Swapping side chains on a minibinder against a Spiroplasma protein

The target is a Spiroplasmavirus-related protein from Spiroplasma, or possibly one domain of it. Its site combines exposed leucines on strands with mostly polar loops, and an 82-residue minibinder lays two helices across it.

Target: MYNNNKPQHRFNKKNEQFINDEKFLLASKQPQLKTVTSKDGQIRDLCEFWVLHNGEEVQCVVWNDLAQKLNAEFNLESFTAITITYKKNFNDFTGKTRYSVRDFAFTN

Starting binder: SKERIERKIAIAEEKMEFAHKQQVKPLIVIESKRKQIEAGEDVERSKKLIEKAYERAEKYRARYAKAYAKLKELEAELAALQ

This is the structural model for those sequences.
Amino acid sequence: MYNNNKPQHRFNKKNEQFINDEKFLLASKQPQLKTVTSKDGQIRDLCEFWVLHNGEEVQCVVWNDLAQKLNAEFNLESFTAITITYKKNFNDFTGKTRYSVRDFAFTN
Amino acid sequence: SKERIERKIAIAEEKMEFAHKQQVKPLIVIESKRKQIEAGEDVERSKKLIEKAYERAEKYRARYAKAYAKLKELEAELAALQ
């Protein structure tokens, strides 16, 4: 991710505590399951999905076994909401915040 | 016929995006009214408004699902040409 001339943005990268079991409404956007290979050759799964938070859609990501589980269980005809345990990750390059999700449960 | 299938894919994707954007509006209403219920404010009216907003959201979710199914059919047709 980081390349030469890493900026001083390390200031204010403070809020890394996980937020437990917060419920969000799901948007209709289809989750996107991806496979990436790390530089050490390990294959990792990633799934992107979207929730509504304070009137705005926020991208969420889950990794590995949870990515496969999320993609398989995602069903907007069955569930309107999701409860997640997550942390907020600000991307200095895009200026956008994403939620890194360590646990989830679909609900209504 | 490849060009024709690709054009239909673009249409399906446009329908999905429109349905997704239209669905967000009633979801915002639901989010707001659930907070009012939690605060004990206008509880019965808020429940009624949530019910109506849910019906609108489900309408667009159904449209999204239909367009998504069509997209998957078209993608399979395109793959079969290659």

All the interfaces here are computer models, and each effect on binding is predicted from them rather than measured.

Mutant 1 is Q23->D + I37->V. Binder Q23 hydrogen-bonds to target S28, while I37 has no lasting contact. The result is expected to be a stronger binder and becomes the working design. D23 keeps the bond, and binder H20, Y64 and A65 gain contacts with target S28, L76 and E77, respectively, though V24 loosens from target E57. The shorter aspartate may let the helices settle closer, but neither swap is tested alone.

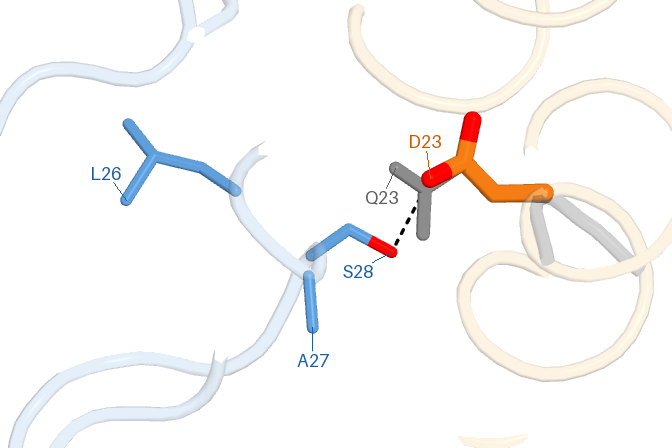
Q23->D beside target L26, A27 and S28, with the old side chain gray, the new one orange and target residues blue. Here and below, any dashes link polar atoms that lie close in one sampled model; the description keeps to bonds found in a majority of the models.

Mutant 2 is A19->V + L27->E + I28->T. A19 grazes target S28, L27 rests on target L25, and I28 covers target L52 and G55. A much weaker binder is expected. The model cannot place it reliably, plausibly because polar groups now face the target's leucines.

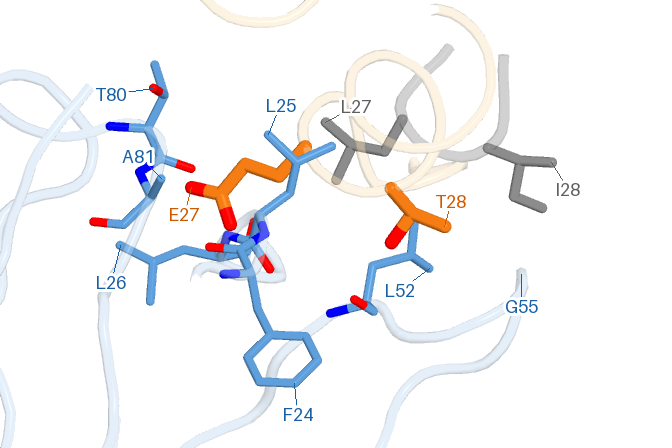
L27->E + I28->T, overlaid on the earlier pose, near target L25, L52 and G55.

Mutant 3 is V24->L + Y54->Q + R61->K. V24 skims target E57, Y54 lies against target T80, and R61 touches target L76 and bonds to the target L26 backbone. This one is expected to be a stronger binder, so the swaps are kept. K61 bonds to target S28, L24 brushes target L52 and E57, and Q54 loses contact. The contacts don't explain the gain.

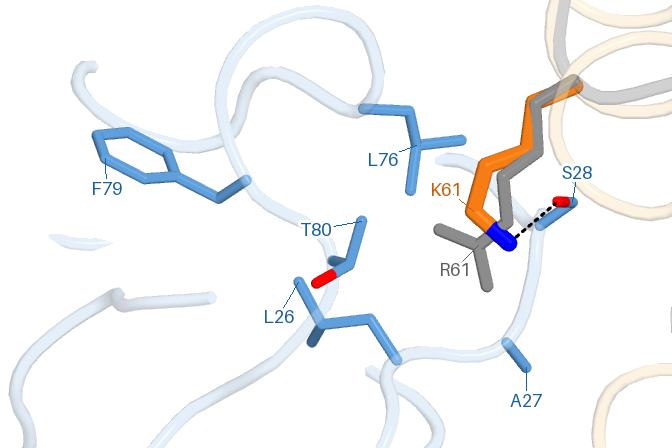
R61->K among target L26, S28, L76 and F79.

Mutant 4 is L24->K + E31->R. L24 lightly touches target L52 and E57, while E31 sits against target L52, H53 and N54 and bonds to the backbone of target N54 and G55. It is expected to be a far weaker binder, and no reliable pose emerges. A carboxylate can accept hydrogen bonds from backbone NH groups, a job arginine probably cannot take over.

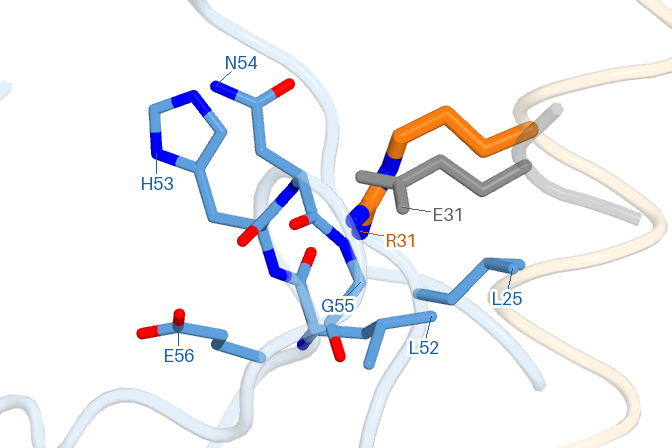
E31->R, overlaid on the earlier pose, near target L52, H53, N54 and G55.

Mutant 5, E31->P + K61->R + Y68->L, changes that same glutamate, the lysine bonded to target S28 and a tyrosine lying on target Q30. The expectation is a much weaker binder. Its placement is uncertain, but proline removes the carboxylate and may also distort the first helix.

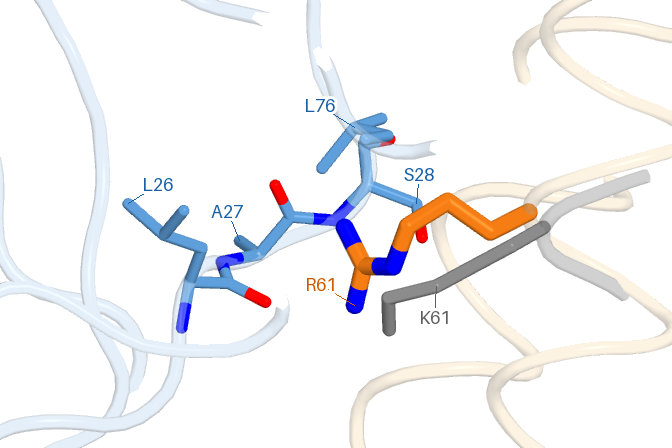
K61->R, overlaid on the earlier pose, near target L26, S28 and L76.

Mutant 6 is H20->Q + K35->F + A65->T. H20 touches target K29 and bonds to target E57, K35 bonds to target N54, and A65 just reaches target E77. Together they give what is expected to be a much weaker binder. Q20 and T65 reproduce the old contacts, whereas F35 holds none, so the lost bond to target N54 is the likeliest cause.

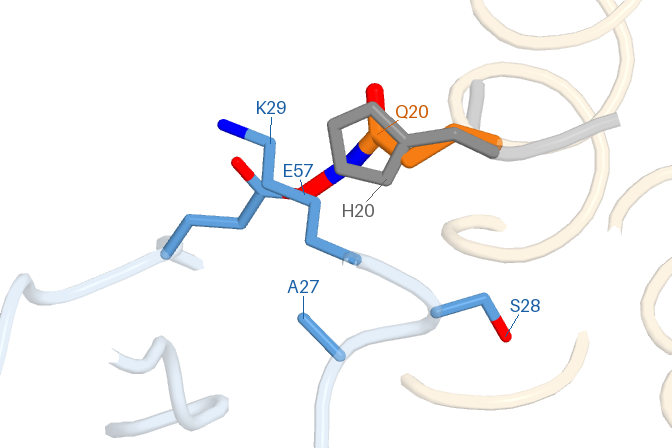
H20->Q beside target K29 and E57.

Mutant 7 is E58->A + A65->M + A69->K. Of these, only A65 has even a faint contact, with target E77. A stronger binder is expected, and this becomes the working design. M65 lies against target L76 and E77, K69 forms a salt bridge with that E77, and K61 now bonds to the backbone of target L76 and F79. The longer side chains seem to anchor the second helix to a loop that alanine could hardly reach.

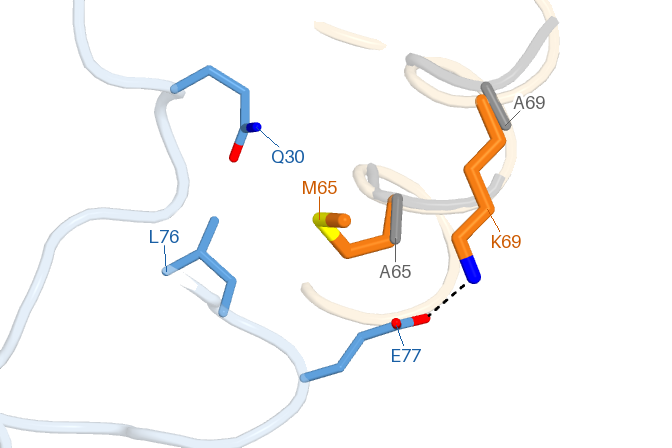
A65->M + A69->K with target Q30, L76 and E77.

Mutant 8 is K35->H + Y64->A. K35 bonds to target N54, while Y64 nestles among target S28, K29, Q30 and L76 and bonds to the Q30 backbone. This pair is expected to make a far weaker binder. Both replacements only graze the target, and D23 loses its bond to target S28. Removing the ring probably leaves a gap between two target loops.

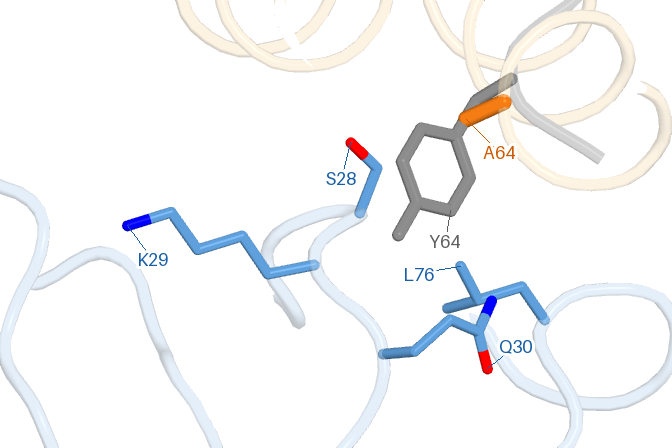
Y64->A among target S28, K29, Q30 and L76.

Mutant 9, E31->R + K61->S + Y64->L, replaces side chains bonded to the target backbone at N54 and G55, at L76 and F79, and at Q30, respectively. It is expected to be a much weaker binder. No convincing pose appears, perhaps because several loops lose their partners at once.

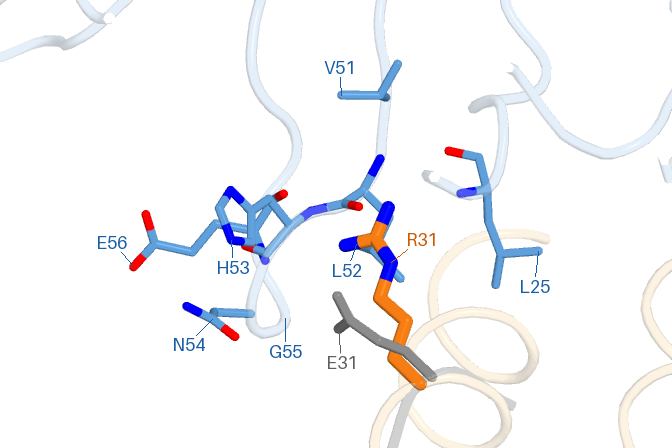
E31->R, overlaid on the earlier pose, beside target L25 and V51 through E56.

Mutant 10 is H20->K + L27->I + Y68->S. H20 meets target K29 and E57, L27 covers target L25, and Y68 both touches and bonds to target Q30. Here a far weaker binder is expected, with no dependable pose. Lysine may be repelled by target K29, and serine may be too short to reach target Q30.

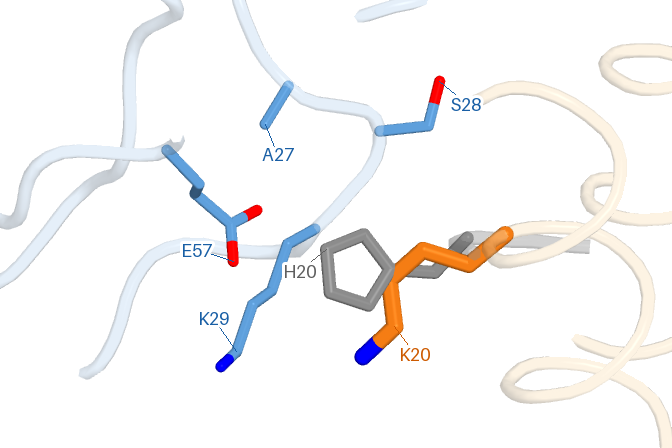
H20->K, overlaid on the earlier pose, near target K29 and E57.

Mutant 11 is L24->V + E31->K. L24 now leans on target E57, and E31 holds the target N54 loop. The expected result is a much weaker binder, which the model cannot dock with confidence. Valine served at position 24 in earlier designs, so suspicion falls on the charge reversal.

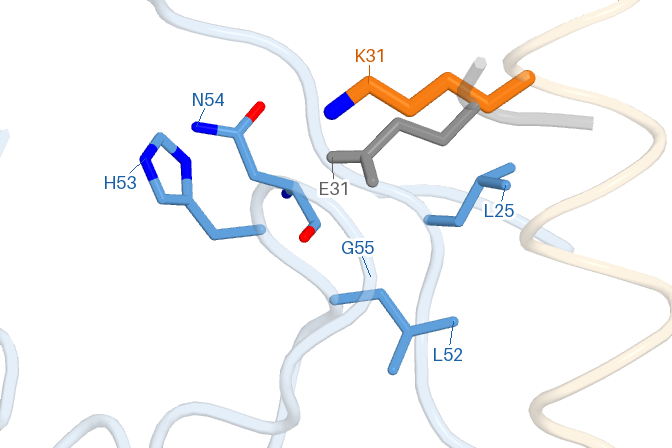
E31->K with target L52, H53, N54 and G55.

Mutant 12, D23->Q + K61->R + K69->A, restores three starting residues. D23 bonds to target S28, K61 to target L76 and F79, and K69 pairs with target E77. It is expected to be a weaker binder. R61 actually adds contacts, including bonds to target L26 and S28, but Q23 loses its hydrogen bond and A69 the salt bridge. Those losses may outweigh what arginine adds.

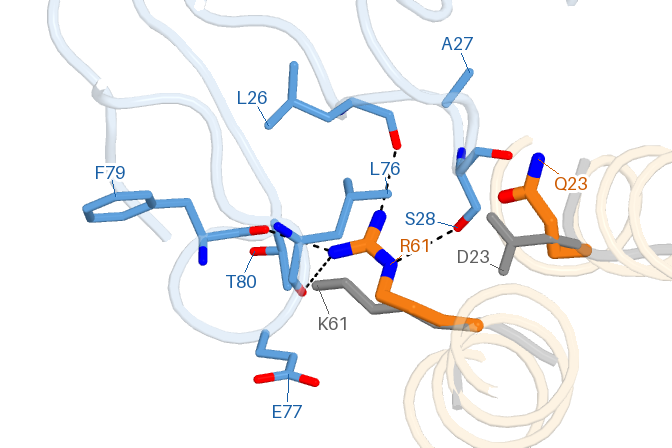
K61->R + D23->Q with target L26, S28, L76, F79 and T80.

Mutant 13 is E31->T + K61->N, at the residues bonded to the target's N54 and L76 loops. A far weaker binder is expected. N61 still bonds to target L76 and adds target S28, but T31 only skims target L25 and L52. Threonine appears too short to reach the loop backbone.

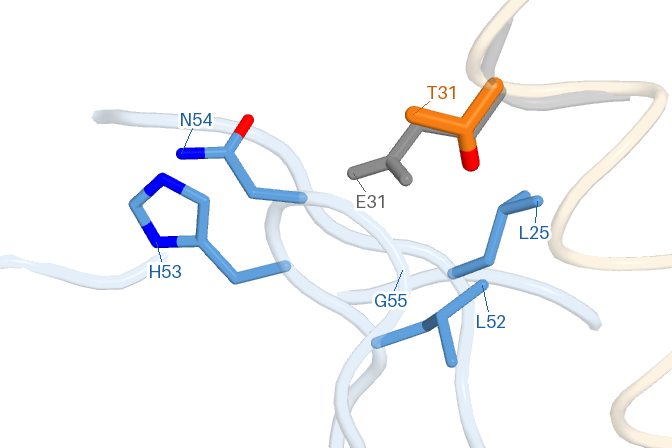
E31->T near target L25, L52, N54 and G55.

Mutant 14 is H20->Y + Y68->Q, where H20 contacts target K29 and E57 and Y68 contacts target Q30. This is expected to be a much weaker binder. Both replacements keep those partners, and Y20 adds target A27 and S28, yet K69 loses its salt bridge and K61 its bond to target F79. The swaps may nudge the second helix out of position.

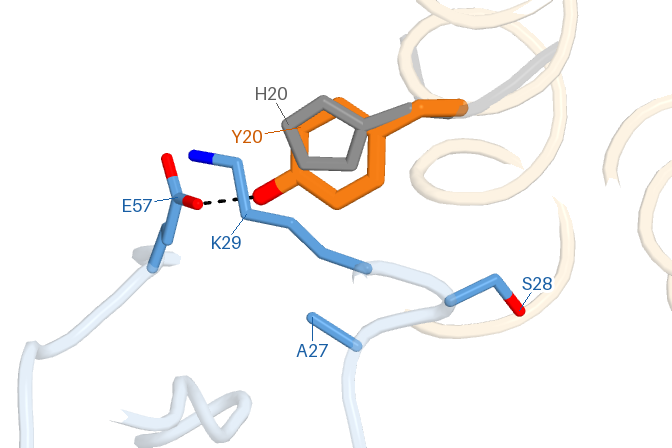
H20->Y against target A27, S28, K29 and E57.

Mutant 15 is L27->M + E31->H + R34->W. L27 rests on target L25, E31 grips the target N54 loop, and R34 sits near the similarly positive target K23. The combination is expected to be a far weaker binder. M27 adds target L52 and W34 lies on target K23 and L25, but H31 lacks the backbone bonds and K35 releases target N54. Extra nonpolar contact apparently cannot replace that polar anchor.

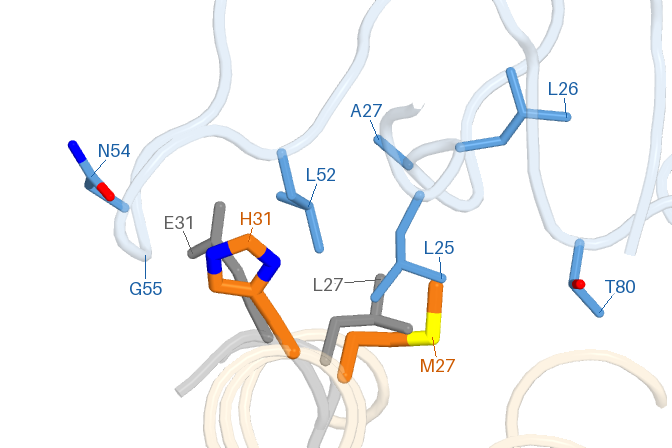
E31->H + L27->M with target L25, L52, N54 and G55.

Mutant 16 is A12->V + K61->P + M65->A. A12 has no regular partner, K61 bonds to target L76 and F79, and M65 covers target L76 and E77. A much weaker binder is expected. P61 touches target L76 without bonding, A65 only brushes target Q30, and both Y64's backbone bond and K69's salt bridge disappear. Proline and the lost methionine bulk likely unsettle this stretch of helix.

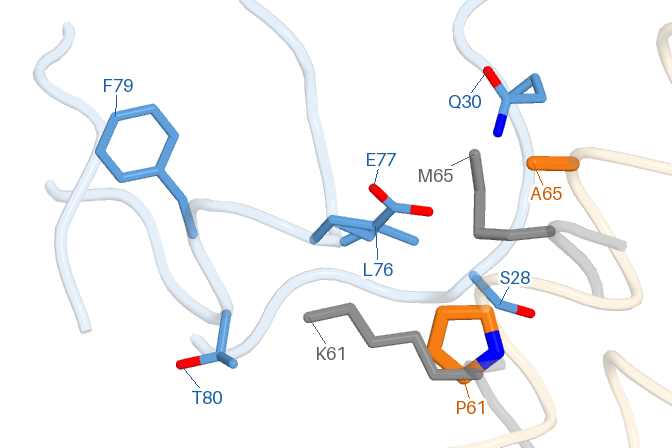
K61->P + M65->A near target Q30, L76, E77 and F79.

Mutant 17 is D23->E + L24->R + R34->K. D23 bonds to target S28, L24 touches target E57, and R34 lies near target K23. It is expected to be a much weaker binder. The pose moves, none of the new residues holds a contact, and K61 loses its backbone bonds. The longer side chains at 23 and 24 may not fit the original arrangement.

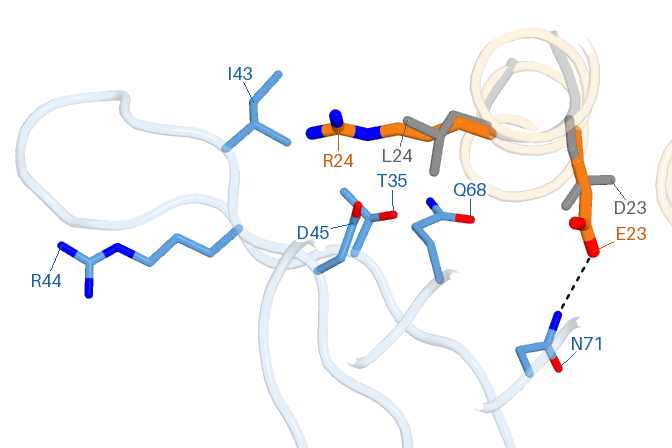
L24->R + D23->E, with the old binder overlaid on the new pose, near target T35, I43, R44 and D45.

The best design overall is mutant 7, which also carries the swaps of mutants 1 and 3. It has a confidently modelled interface and is expected to be a much stronger binder than the start.

Final binder: SKERIERKIAIAEEKMEFAHKQDLKPLIVIESKRKQVEAGEDVERSKKLIEKAQERAAKYKARYMKAYKKLKELEAELAALQ

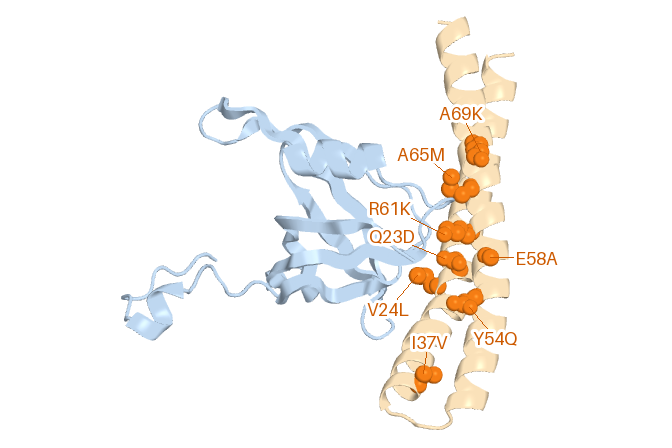
The final complex, with the target pale blue, the binder pale orange and side chains that differ from the start as orange spheres.

On the binder's first helix, the predictions favor E31 and K35 to hydrogen-bond with the target N54 loop, and nonpolar side chains at 27, 28 and 30 over target L25 and L52. They also favor a short acid at 23 for target S28, and histidine at 20 beside target K29 and E57. On the second helix, they favor K61 for the backbone of target L76 and F79, tyrosines at 64 and 68 around target Q30, and M65 with K69 for target L76 and E77.

The swaps all come in groups, so these individual preferences are inferences. The most consistent is E31, since every mutant replacing it is expected to be a far weaker binder. The predictions also argue against prolines in the helices, polar residues over the target's leucine patch, long charged side chains at 24, and trading existing hydrogen bonds or the salt bridge for extra bulk.